Design review of a nanobody against a fungal Complex 1 LYR domain protein

The starting design was a 125-residue nanobody: QVQLVESGGGSVQAGGSLRLSCAASGSTALIQKYGWFRQAPGKEREGVAALNTEDGSTYYADSVKGRFTVSLDNAKNTVYLQMNSLKPEDTALYYCAAGLFAYYGKFRPEFVNYWGQGTQVTVSA

Its target was a Complex 1 LYR protein domain-containing protein from saccharomyceta: MARRLSGLQRDVLSLYKQCMKVTYTKPRATQHHWRNYLREEFHKYLHLPKKQFSTIEHLLRTGNRKLEMFLNPQIKDIH

Modelled complex:
Amino acid sequence: MARRLSGLQRDVLSLYKQCMKVTYTKPRATQHHWRNYLREEFHKYLHLPKKQFSTIEHLLRTGNRKLEMFLNPQIKDIH
Amino acid sequence: QVQLVESGGGSVQAGGSLRLSCAASGSTALIQKYGWFRQAPGKEREGVAALNTEDGSTYYADSVKGRFTVSLDNAKNTVYLQMNSLKPEDTALYYCAAGLFAYYGKFRPEFVNYWGQGTQVTVSA
């Protein structure tokens, strides 16, 4: 449904924005590694048809778990 | 990284009020959604109320609308659930929940990142 699709797109953007905020908690020397990783991960979904609700839901679930992991201060860098 | 501790549960007669508190500690600055769930004996855990921290938007289950109010004290990192006009069917174990990203509407349990241990609310007829 059109309103639900718009809501899912909003949720993906919210997740992306929150992930980008977390990069500022990482050491300055590694922050660009985190941002490159996140851009690559979210880029994978740019070419998906907008009606792929199950794929978008999977992104939200897995992205939420990765965001939780990214908050671990012992994880200082990413490649 | 985030701990949630509920308090304020107890026994009350129908028509009464209670206020639950949930103190959040640890890496709380990145939390974007708080909520309350409840689970009665023999029933599935259900979302009761949610609050998005960025814009203050709230959600309530139909069964509690107009009776319950969720709020956040940012200075104390404490979430409240004000419960008025309590009914026996509100009897349950109430859980505080926190999420790392904001999304519209009810708090979905699969997106909860941190759970509290729960506080019991008992409403007698």

Every structure and binding outcome here was predicted; none was measured. Numbering is sequential along each chain, without an antibody scheme.

The nanobody lay across the target's helices, mainly through CDR3. Its L100, F101 and F111 covered a leucine-rich surface including target L15, L60, L67 and L71. Hydrogen bonds centred on target Q18 and N64, while binder E54 and R108 formed salt bridges with target K21 and E57, respectively. Each step mutated the best design so far, called the parent sequence.

1. F to E at position 111 had a strongly negative predicted effect. This CDR3 ring had rested on target L60 and R61, and the variant could not be placed reliably. A carboxylate probably suited that partly nonpolar surface poorly, despite the nearby arginine.

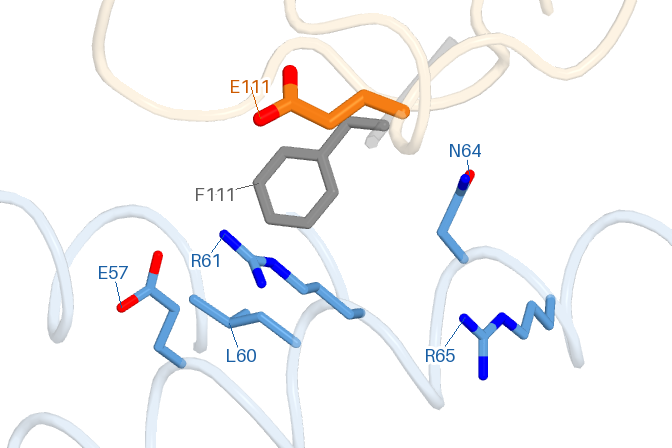
F to E at position 111 near target L60 and R61, with the old side chain gray, the new one orange and target residues blue. Throughout, dashed lines are the polar contacts of just the one model drawn; only those that persist from model to model count as bonds in the text.

2. With Y to S at position 103, N to E at position 113 and Y to F at position 114, computed binding went down sharply. In the parent sequence, Y103 lay against target D11, N113 hydrogen-bonded to target N64 and E68, and Y114 grazed target L71. No dependable pose emerged, and the mutations' effects could not be separated.

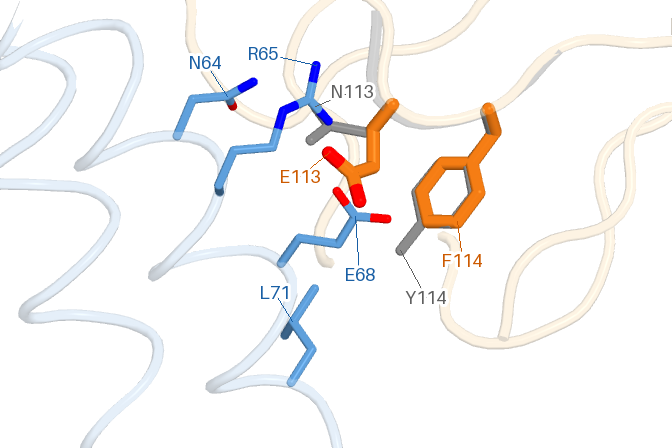
N to E at position 113 and Y to F at position 114, overlaid on the earlier pose near target N64, E68 and L71.

3. D to N at position 55 was predicted to be tolerated, without gain, and was not kept. Neither residue at this CDR2 position touched the target steadily, which probably made the charge unimportant.

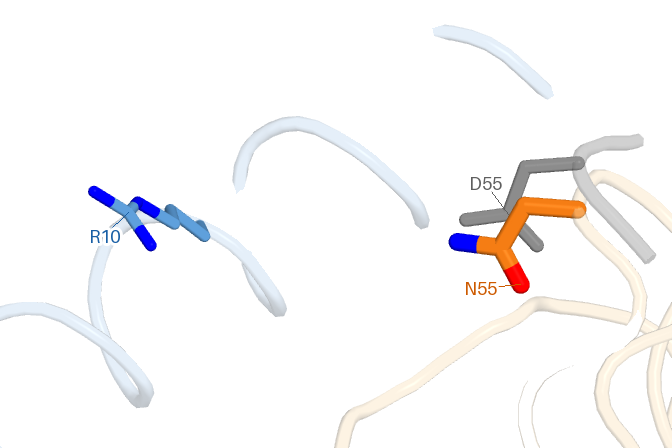
D to N at position 55, shown with target R10.

4. Q to N at position 32, L to Y at position 100 and Y to T at position 114 made the modelled interaction weaker. Binder Q32 had hydrogen-bonded to target Q18, and L100 had nestled against target L67, E68 and L71. A shorter amide or bulkier ring may have fitted badly, but the uncertain pose left the cause open.

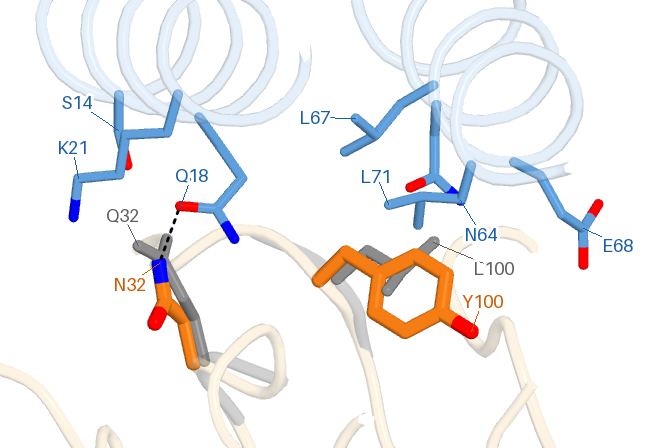
L to Y at position 100 and Q to N at position 32, near target Q18, L67 and L71.

5. F to I at position 111 was predicted to be damaging, and gave no trustworthy pose. Hydrophobicity alone seemed insufficient beside target L60 and R61; isoleucine's branching close to the backbone may have hindered its fit.

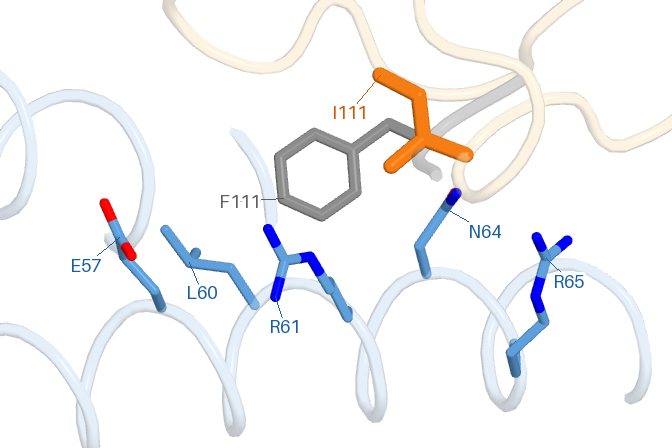
F to I at position 111, beside target L60, R61 and N64.

6. For F to L at position 111, the predicted effect was positive. Leucine preserved the contacts with target L60 and R61 and the backbone hydrogen bond to N64, and also packed against N64. Branching farther out than isoleucine may have suited this surface. The variant became the parent sequence.

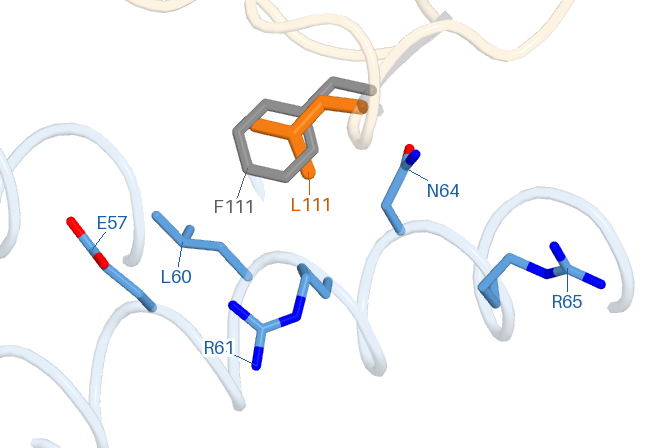
F to L at position 111, beside target L60, R61 and N64.

7. L to A at position 100 sent computed binding far down. Leucine had covered target L67, E68 and L71 while its backbone bonded to Q18. The variant had no reliable placement, probably because a methyl group could not fill that space.

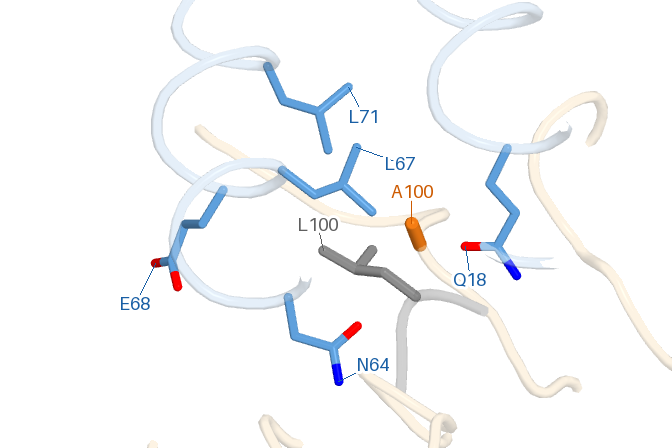
L to A at position 100, facing target L67, E68 and L71.

8. E to D at position 110 left computed binding essentially unchanged, and the parent sequence stood. The shorter acid still leaned on target R61 and now formed a salt bridge with it, but also approached the like charge of target E57. Attraction and repulsion may have cancelled.

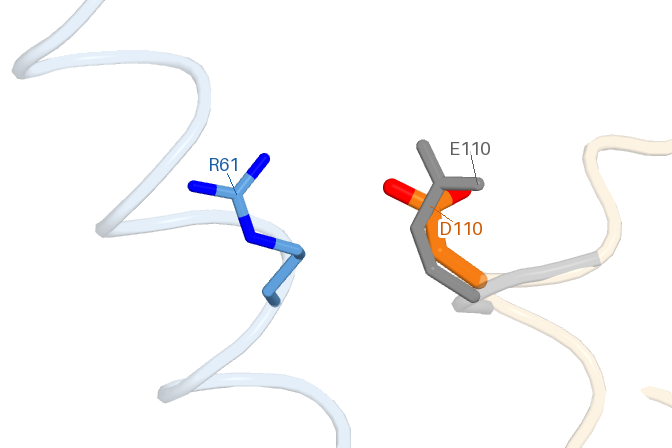
E to D at position 110, next to target R61.

9. Together, L to F at position 30, K to R at position 106 and L to F at position 111 made the modelled interaction stronger, and all were carried forward. In CDR1, F30 retained the contacts with target Q18 and L71 and spread onto K21, V22 and T25. Binder position 106 still made no steady contact, and the restored F111 gave up packing against target N64. The broader coverage by F30 was the likeliest explanation, though no variant isolated it.

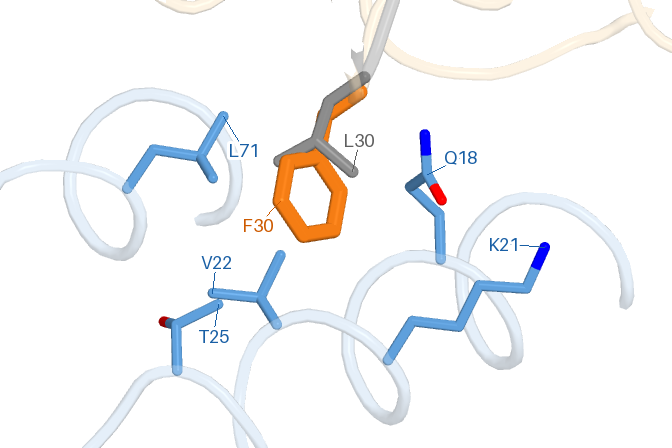
L to F at position 30, near target K21, V22, T25 and L71.

10. The combination of F to P at position 30, L to V at position 100 and V to F at position 112 was predicted to be severely damaging. No credible pose remained. The backbones of binder F30 and L100 had bonded to target Q18, and that of V112 to target R65. Proline's rigidity, valine's shorter reach or the added ring could each have disturbed this arrangement.

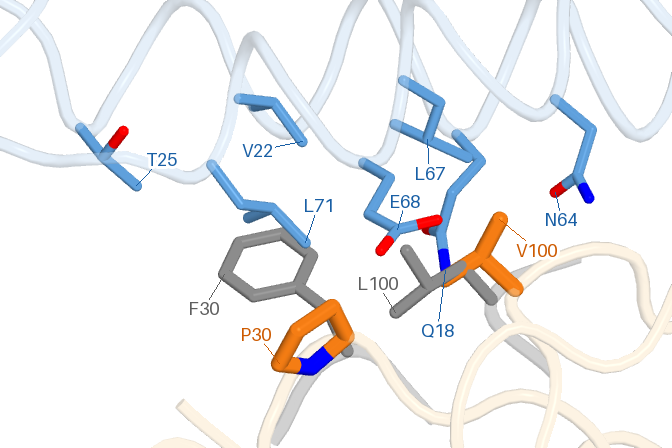
L to V at position 100 and F to P at position 30, overlaid on the earlier pose near target Q18, V22 and L71.

11. After L to M at position 100, F to L at position 101 and F to L at position 111, the modelled interaction got much weaker. M100 preserved its position's contacts, but L101 lost target S14 and L60, and L111 lost target L60 and R61. Binder Y103, Y104 and R108 also lost contacts with target D11, R10 and E57. Since L111 had helped earlier, its value may have depended on its neighbours.

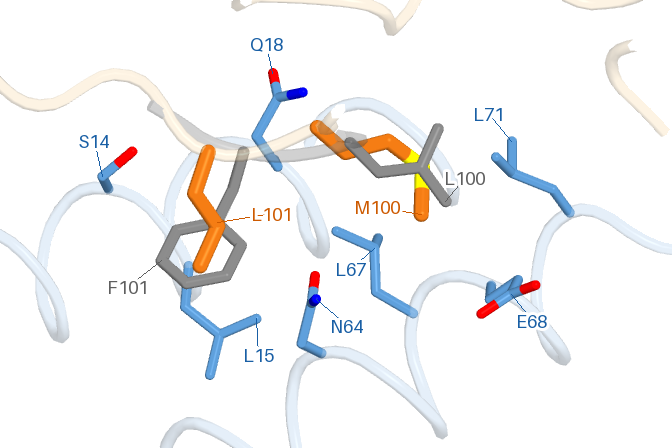
L to M at position 100 and F to L at position 101, near target L15, N64 and L67.

12. F to V at position 101 was predicted to be advantageous and entered the parent sequence. Valine stayed against target S14 and L15, added Q18, and released L60 and N64. Binder Y103 and F111 now packed against target N64, with Y103 also hydrogen-bonding to it. The smaller residue apparently made room for them, outweighing lost hydrogen bonds from binder A102 to target S14 and from binder N113 to the target N64 side chain.

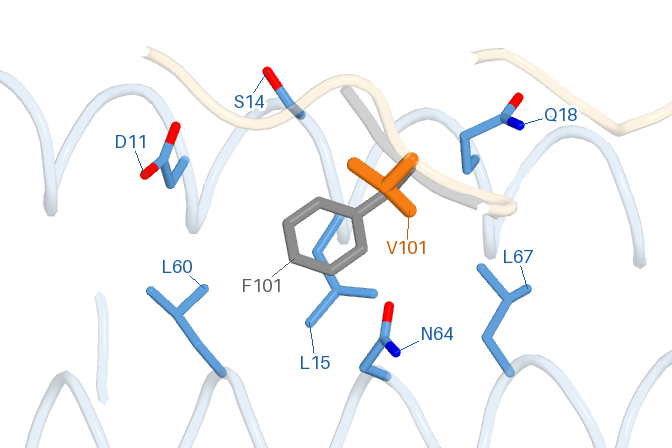
F to V at position 101, among target S14, L15, Q18 and N64.

13. L to Y at position 100, Y to W at position 103 and Y to F at position 114 had a large negative predicted effect. Y100 kept leucine's partners. W103 reached target L60 but lost the hydrogen bond to N64, and F114 only brushed target E68. Binder V101 and F111 lost packing against target Q18 and N64, respectively. These losses may have outweighed a regained salt bridge between binder E54 and target K21.

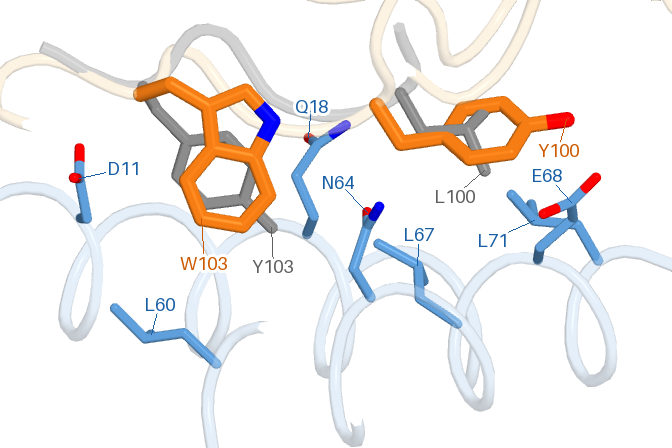
L to Y at position 100 and Y to W at position 103, near target D11, L60, N64 and L71.

14. With Y to G at position 103, Y to G at position 104 and Y to N at position 114, computed binding fell steeply. The tyrosines had covered target D11, N64, R10 and E68; the glycines hardly reached the target, and N114 held no lasting contact. Binder N113 also lost its bond to target E68. Reduced packing and a more flexible loop were plausible causes.

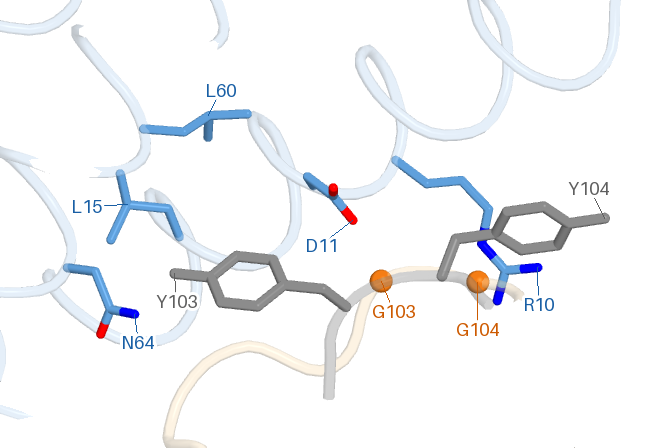
Y to G at positions 103 and 104, near target R10, D11 and N64.

15. V to I at position 101 weakened the modelled interaction. Isoleucine kept valine's contacts and added target L67, while binder Y104 reached target G7, but binder Q32 lost its hydrogen bond to target Q18. The extra bulk may have shifted the loops at that bond's expense.

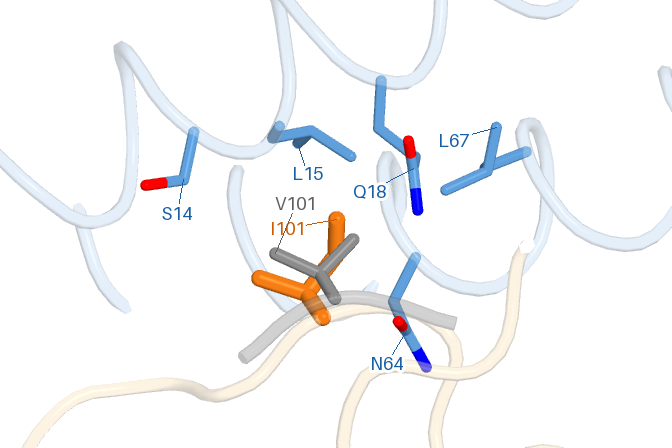
V to I at position 101, among target S14, L15, Q18 and L67.

16. Y to D at position 104 had a neutral predicted effect and was not retained. Aspartate kept the packing against target R10 and the backbone bond to target D11. It gained a salt bridge with R10, possibly offset by repulsion from D11.

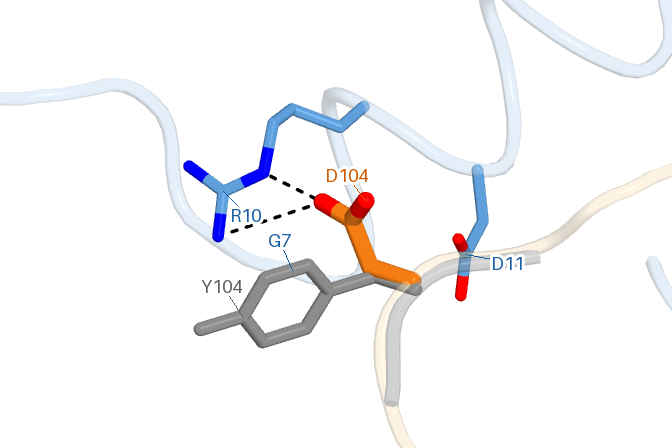
Y to D at position 104, beside target G7, R10 and D11.

The best design came from step 12, with predicted binding far above that of the start. It carried L to F at position 30, F to V at position 101 and K to R at position 106.

Its sequence was: QVQLVESGGGSVQAGGSLRLSCAASGSTAFIQKYGWFRQAPGKEREGVAALNTEDGSTYYADSVKGRFTVSLDNAKNTVYLQMNSLKPEDTALYYCAAGLVAYYGRFRPEFVNYWGQGTQVTVSA

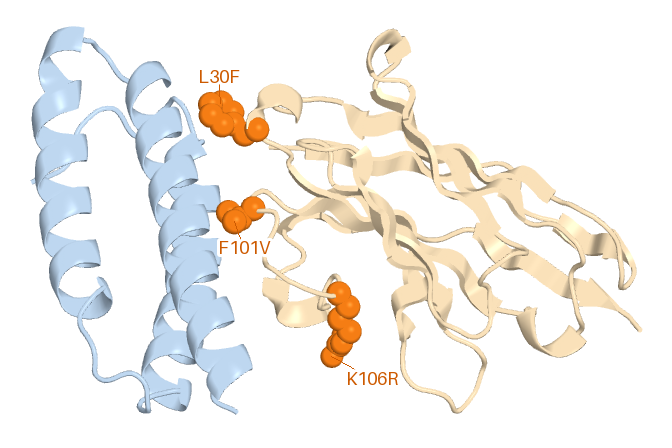
The final complex, with the target pale blue, the binder pale orange and side chains that differ from the start as orange spheres.

The predictions favored closely fitted hydrophobic side chains around hydrogen bonds to target Q18 and N64. On the binder, that meant leucine at 100 against target L67 and L71, compact valine at 101 against target L15, and phenylalanine or, depending on context, leucine at 111 against target L60 and R61. An aromatic residue at 30 and tyrosine at 103 also appeared favorable, although both were only tested in combinations. Binder Q32, R108 and N113 supplied polar contacts, and Y114 rested on target E68. The predictions disfavored alanine at 100, isoleucine at 101 or 111, glutamate at 111, and removing the tyrosines at 103, 104 and 114 together. New salt bridges from positions 104 and 110 brought no computed gain, and in both cases the acid also sat near a target carboxylate.